# A minibinder and its interface with a GYD domain

The target was a protein of the GYD domain superfamily.

Target sequence: MPYYVILSTLTDEGRETLKEKPERILEVNKEIEKMGVKIIQQYAVLGPYDFVNIVEAPDNITVMKMSVQLGSRGTVQLMTMPAIEVEELIKNLKQ

Starting binder sequence: SEAELFRAMADLAAEAKRVGVASVEFRYEGGEASLTITYYFSRDLSDANFERLLDILERVFQALERAHPGAPPVLEVRRAKSPGDQ

All structures and outcomes described here were predicted by computation, and none was measured in an experiment.

## The third strand and the second helix

The first mutant combined L75W and V77F, and next to the starting design it was predicted to bind far worse. Leu75 and Val77, on the binder's third strand, had made backbone hydrogen bonds to target Thr80 and Leu78. Leu75 had also rested against target Met64, and Val77 against Val68 and Gly71. The mutant could not be placed reliably on the target, perhaps because an aromatic ring at one or both positions left the strands too little room to pair.

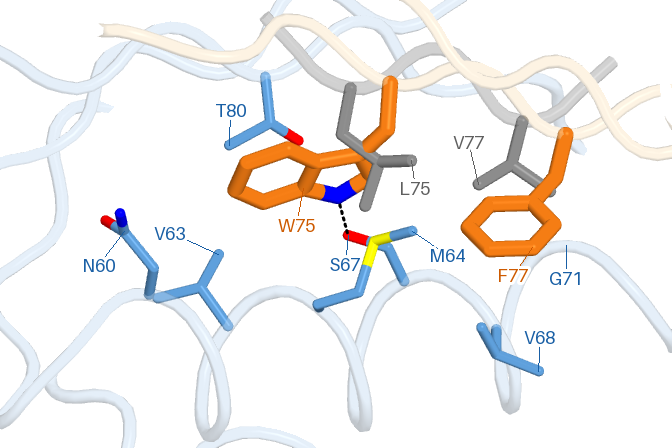
L75W and V77F near target Met64, Val68, Gly71 and Thr80, with old side chains in gray, new ones in orange and target residues in blue. Each close-up shows one of several predicted models, with close polar atoms joined by dashes; the discussion ignores those that don't recur across predictions.

When L54Y and F61D were applied to the binder's second helix, predicted binding went up. Tyr54 lay against target Lys65 and Val68, as the leucine had. Asp61 gave up the phenylalanine's contact with target Ile61, kept Met64 and formed a hydrogen bond to Asn60, whose amide is a natural partner for a carboxylate. Elsewhere, binder Phe50 shifted from target Gln69 to Ser72, and binder Arg78 met target Gln77. Neither substitution could be credited alone, and both were carried forward in the best design so far.

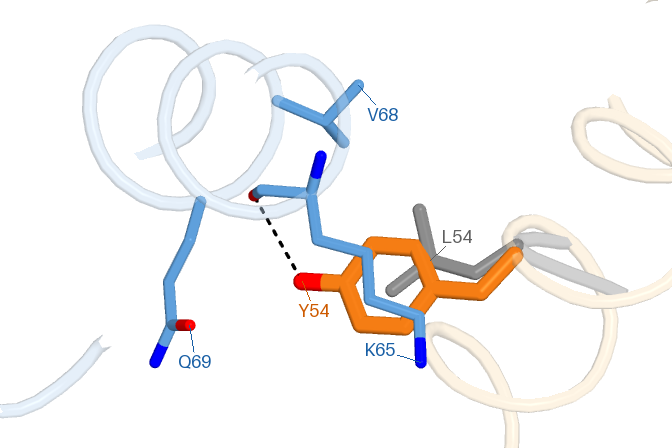
L54Y beside target Lys65, Val68 and Gln69.

As a variant of that design, V74A with R79A was modelled as a far weaker binder. Binder Val74 had touched target Met81, while Arg79 had lain against target Gly74 and Gln77 and hydrogen-bonded to both. No dependable complex emerged with the alanines. Shortening these side chains probably removed support from the ends of the paired strand.

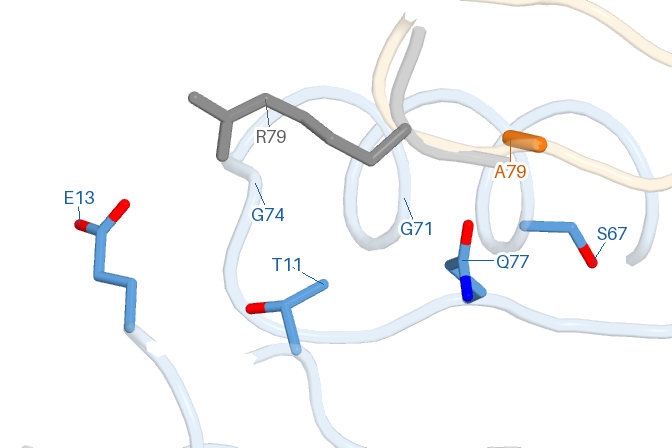
R79A laid onto the earlier design's pose, near target Glu13, Gly74 and Gln77.

E58L with D61H amounted to a large predicted setback. On the second helix, Glu58 had leaned on target Ile61, and Asp61 on Asn60 and Met64. Leucine might have seemed a good neighbour for an isoleucine, but this mutant, which lost both negative charges and gained a ring at position 61, had no well-defined binding position.

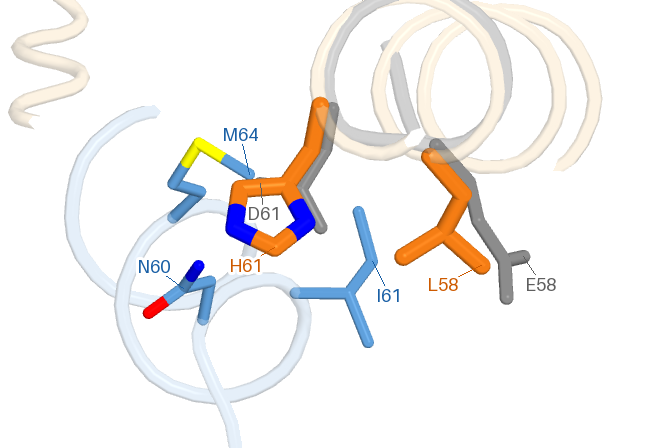
E58L and D61H laid onto the earlier design's pose, near target Asn60, Ile61 and Met64.

Next to the best design so far, the D61Q and E76T mutant was expected to bind far worse. Glutamine put a longer, neutral group in place of the carboxylate bonded to target Asn60, and threonine shortened the strand side chain that had covered target Met79. The resulting complex was too uncertain to show which change mattered more.

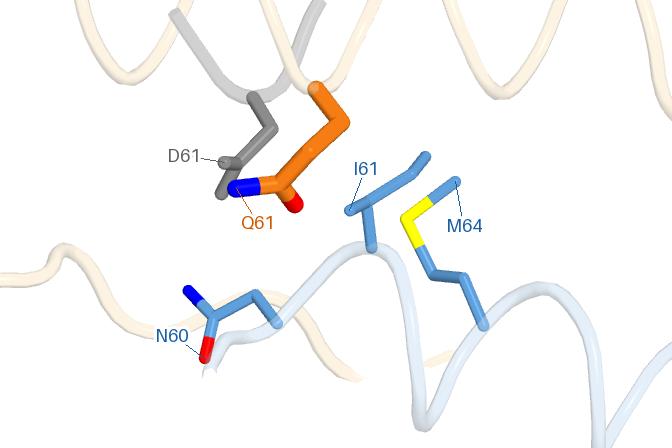
D61Q beside target Asn60, Ile61 and Met64.

With D61R and R79T applied, computed binding fell sharply. The first reversed the charge facing target Asn60 and added considerable length. The second put a short, branched residue where arginine had reached target Gly74 and Gln77. Either could have disturbed the fit, but no trustworthy arrangement was obtained from which to read new contacts.

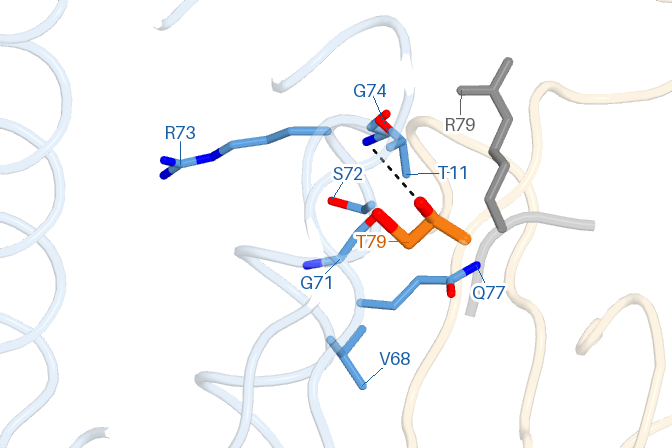
R79T near target Thr11, Gly74 and Gln77.

## The loops and their neighbouring side chains

The mutant carrying D44N and Y54W was predicted to be about as effective a binder as the best design so far. In a binder loop, Asp44 had only grazed target Ser72 and Arg73, whereas Asn44 hydrogen-bonded to Ser72. Trp54 kept the tyrosine's contacts with target Lys65 and Val68 and extended to Gln69. There appeared to be room for a larger ring, but the added contacts brought no net advantage, and neither substitution was kept.

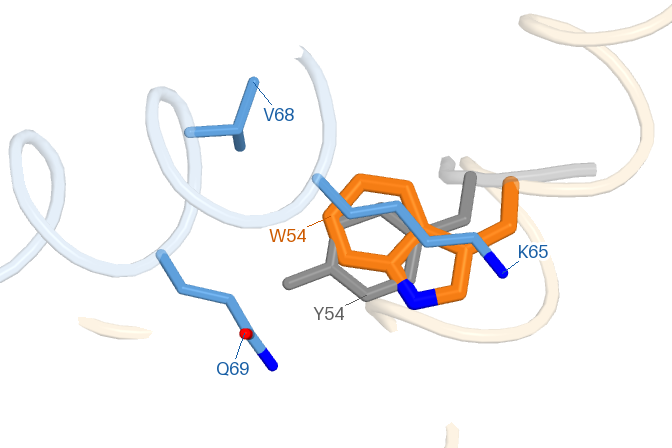
Y54W beside target Lys65, Val68 and Gln69.

For E58L with D61G, the prediction was a severe setback. Glycine removed the side chain that had met target Asn60 and Met64, and leucine again replaced the glutamate beside target Ile61. The binder found no convincing position. Glycine also tends to destabilize helices, which may have compounded the loss of the hydrogen bond.

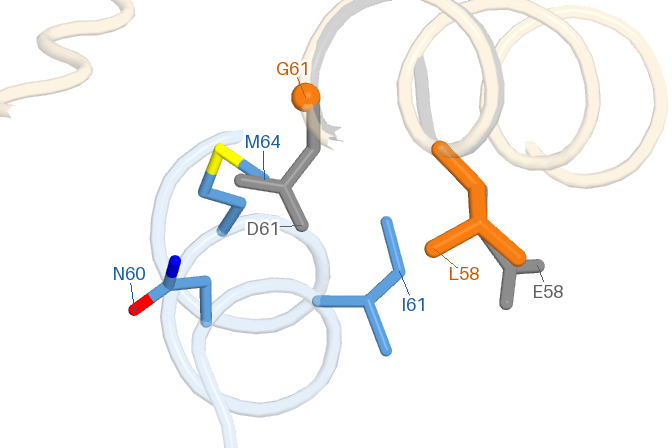
E58L and D61G laid onto the earlier design's pose, near target Asn60, Ile61 and Met64.

Compared with the best design so far, P73F with E76T bound worse in the model. Phe73 reached from the binder loop to target Met64, which the proline had only brushed, but Thr76 largely lost the glutamate's contact with target Met79. Farther away, binder Tyr39 gained a hydrogen bond to the backbone of target Val68 and contacts with Gly71 and Ser72. Binder Phe41 and Phe50 both left Val68, and Phe41 also left Ser72. The lost packing may have outweighed the gains.

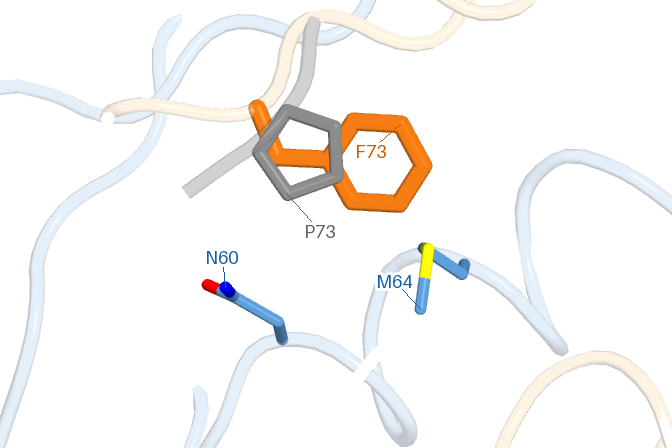
P73F near target Asn60 and Met64.

Introducing P72E and R78Y lowered predicted binding. Glu72 retained the proline's contacts with target Asn60 and Pro82 and added a hydrogen bond to target Tyr4. Tyr78 lay against target Gln77 as the arginine had, although binder Arg79 lost its own packing there. An exposed hydrogen bond competes with water, so the new one may have been worth little.

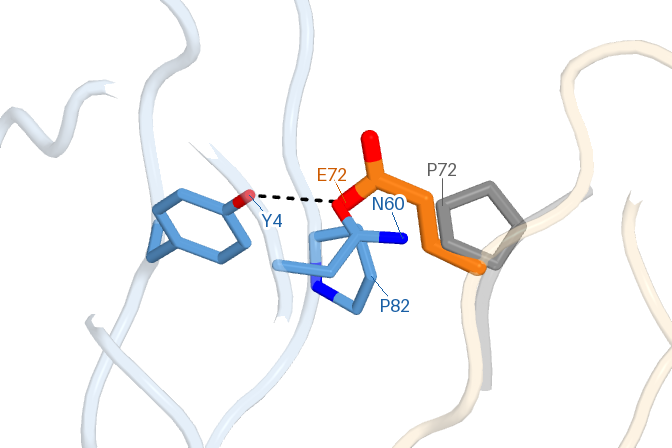
P72E near target Tyr4, Asn60 and Pro82.

E58L with R78T gave a much weaker predicted binder than the best design so far. Binder Glu58 and Arg78 had contacted target Ile61 and Gln77, respectively, and their replacements could not be located with confidence. Every mutant containing E58L had now fared badly, which cast suspicion on that substitution, although it was never tested alone.

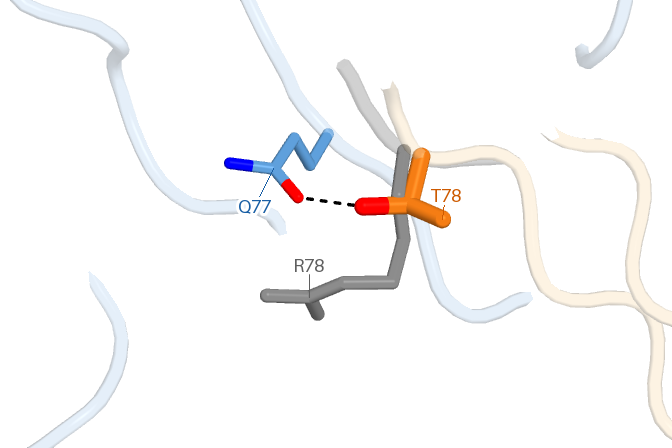
R78T beside target Gln77.

The computed verdict on D44R with P72G was an improvement. Arg44, like the aspartate, only skimmed target Ser72 and Arg73. Gly72 made less contact with target Asn60 and Pro82 than the proline had, while binder Pro73 settled against target Met64. A more flexible loop may have allowed that adjustment, but the contacts did not clearly explain the gain. Both substitutions joined L54Y and F61D in the best design so far.

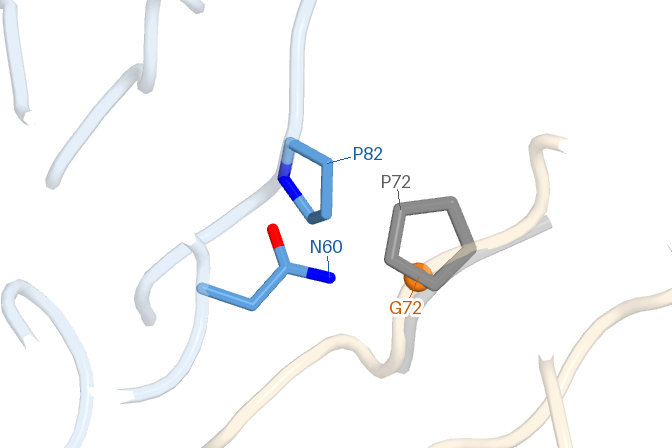
P72G near target Asn60 and Pro82.

## Along the paired strand

Set against this updated design, the D61Q and R79P mutant was predicted to bind far worse. Gln61 still hydrogen-bonded to target Asn60 but exchanged Met64 for Ile61. Pro79 touched target Gln77 without the arginine's backbone hydrogen bond, consistent with proline's lack of an amide hydrogen and its poor fit in strands. Binder Leu57 also lost target Ile61, while binder Arg44 gained target Arg73. Preserving a bond to Asn60 was evidently not enough.

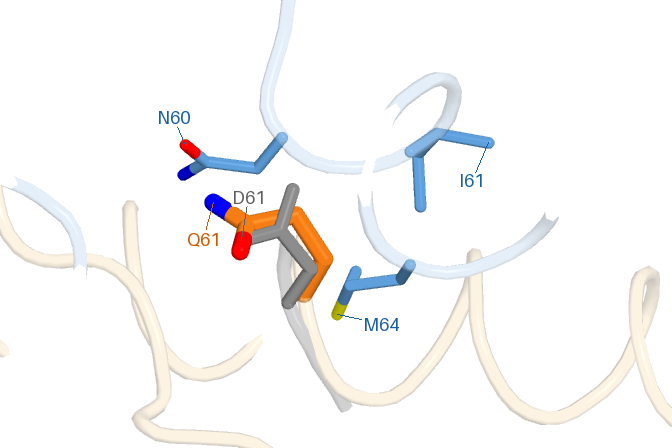
D61Q near target Asn60, Ile61 and Met64.

When P73D and R79H were introduced, modelled binding dropped steeply. His79 kept the backbone hydrogen bond to target Gln77, but its packing moved to Ser72 and Gly74, and it bonded to the backbone of Gly71. Asp73 made only glancing contact with target Met64, which binder Asp61 also ceased to cover. Exposing that nonpolar side chain, with a new charge nearby, was one plausible cost.

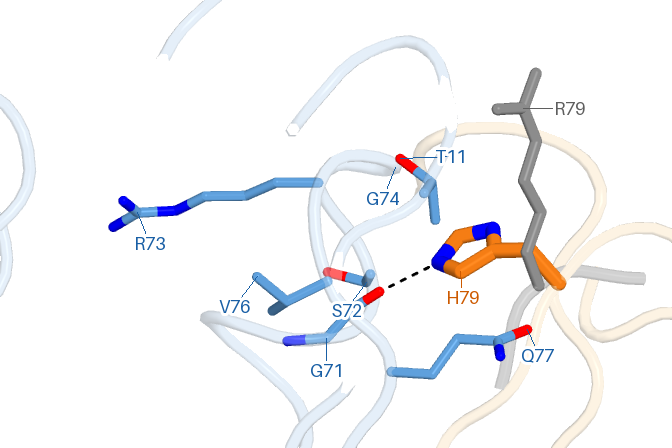
R79H among target Gly71, Ser72, Gly74 and Gln77.

As a variant of the best design so far, V74W with R78Y was expected to be a far weaker binder. Val74 had fitted against target Met79 and Met81, and Arg78 against Gln77. No reliable bound structure was found with the aromatic replacements. Methionines often accommodate rings, but tryptophan may have been too bulky so close to the paired backbones.

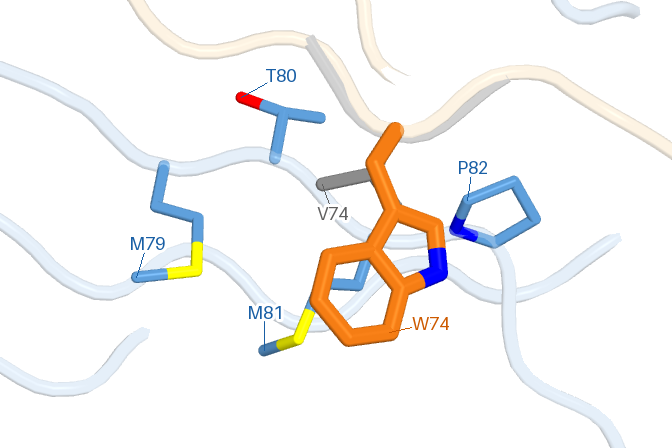
V74W beside target Met79, Thr80, Met81 and Pro82.

A71Y with V74N came out as a predicted setback. Binder Ala71 had scarcely reached target Asn60, and Tyr71 found no consistent partner. Asn74 retained target Met81 but lost Met79. Its polar amide probably suited the methionines less well than valine, which is both nonpolar and favourable in strands.

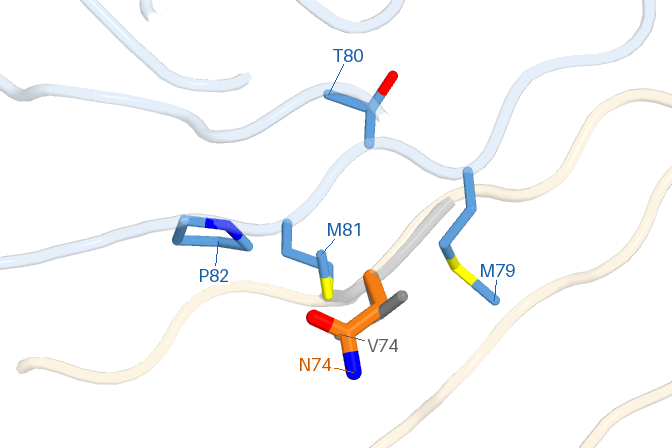
V74N beside target Met79 and Met81.

Relative to the best design so far, D61P with R79E was computed to bind far worse. Proline removed the carboxylate facing target Asn60 and risked distorting the second helix. Glutamate reversed the charge of the binder residue lying on target Gln77. Either change could have been responsible, since the mutant's position on the target remained unresolved.

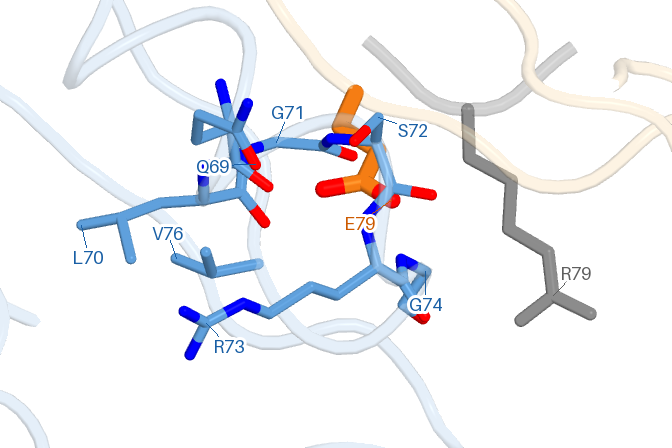
R79E laid onto the earlier design's pose, near target Gly71, Ser72, Arg73 and Gly74.

Applying A71M and E76H reduced predicted binding. Met71 remained at the fringe of target Asn60, as the alanine had, and His76 preserved the glutamate's contact with target Met79. Binder Arg44 moved against target Arg73. These modest differences did not account for the decline.

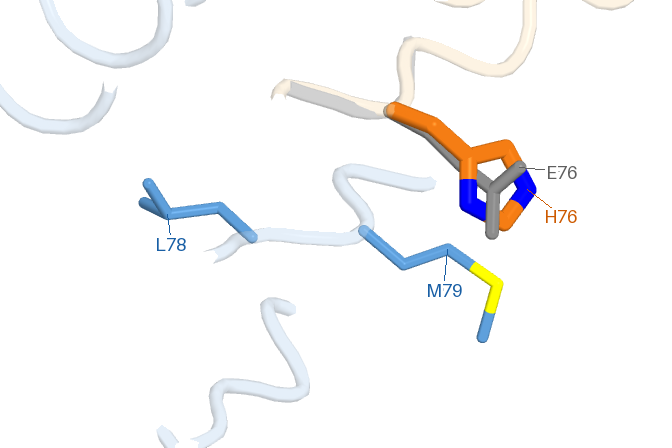
E76H beside target Leu78 and Met79.

## The patch around target Val68

The mutant with Y39L and F50K was a stronger predicted binder than the best design so far. On the second strand, Leu39 largely gave up the tyrosine's contact with target Val68. On the second helix, Lys50 traded the phenylalanine's packing against target Val68 and Ser72 for a hydrogen bond to Gln69.

Binder Leu53 now met target Val68 as Phe41 withdrew from it, binder Arg44 lay against target Arg73, and binder Leu57 lost target Ile61 and Met64. Removing the rings may have let the helix resettle, with lysine's flexible amine suiting the glutamine amide. The two contributions were not separated, and both substitutions were kept.

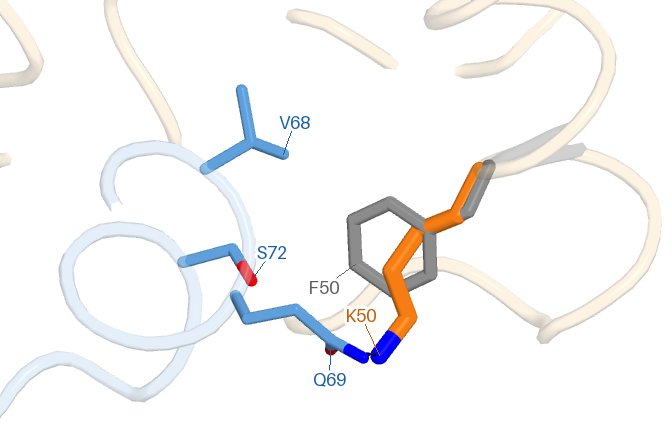
F50K near target Val68, Gln69 and Ser72.

## The interface as a whole

The best design overall carried Y39L, D44R, F50K, L54Y, F61D and P72G. It was predicted to bind far better than the starting design, and its interface was modelled with confidence.

Final binder sequence: SEAELFRAMADLAAEAKRVGVASVEFRYEGGEASLTITLYFSRRLSDANKERLYDILERVDQALERAHPGAGPVLEVRRAKSPGDQ

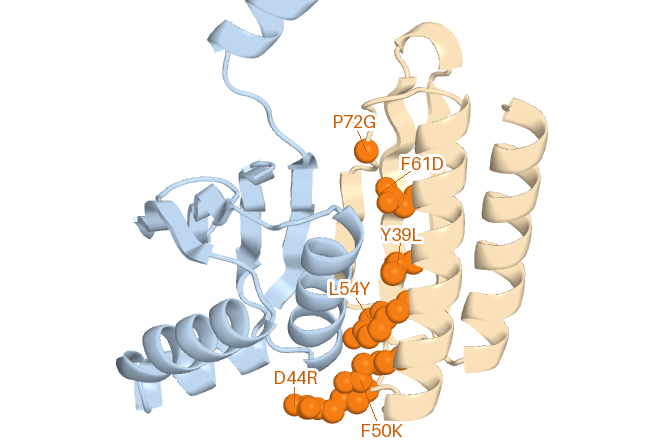
The final complex, with the target in pale blue, the binder in pale orange and side chains that differ from the start as orange spheres.

The predictions favoured a binder strand paired with the target's own, through backbone hydrogen bonds from Leu75, Val77 and Arg79 to target Thr80, Leu78 and Gln77. Binder positions 74, 75 and 77 were best served by moderately sized aliphatic residues, with Val74 on target Met79 and Met81 and Leu75 on Met64. Longer side chains suited binder Glu76 and Arg78, which lay on target Met79 and Gln77. In the final complex, binder Arg79 also formed a salt bridge with target Glu13 and a hydrogen bond to the backbone of Gly74.

On the binder helix, the preferred combination put Leu53 and an aromatic residue at 54 against target Val68, Glu58 against Ile61, and polar partners opposite the target's amides: Lys50 for Gln69 and Asp61 for Asn60. In the loop, it paired a flexible Gly72 with Pro73 on target Met64. Binder Arg44 sat near the like charge of target Arg73, so its own value remained uncertain.

Because substitutions came in pairs, these preferences were inferences. With that reservation, the predictions argued against bulky aromatics along the paired strand, alanine or a polar residue at 74, leucine at 58, and replacing the binder's Asp61 or Arg79.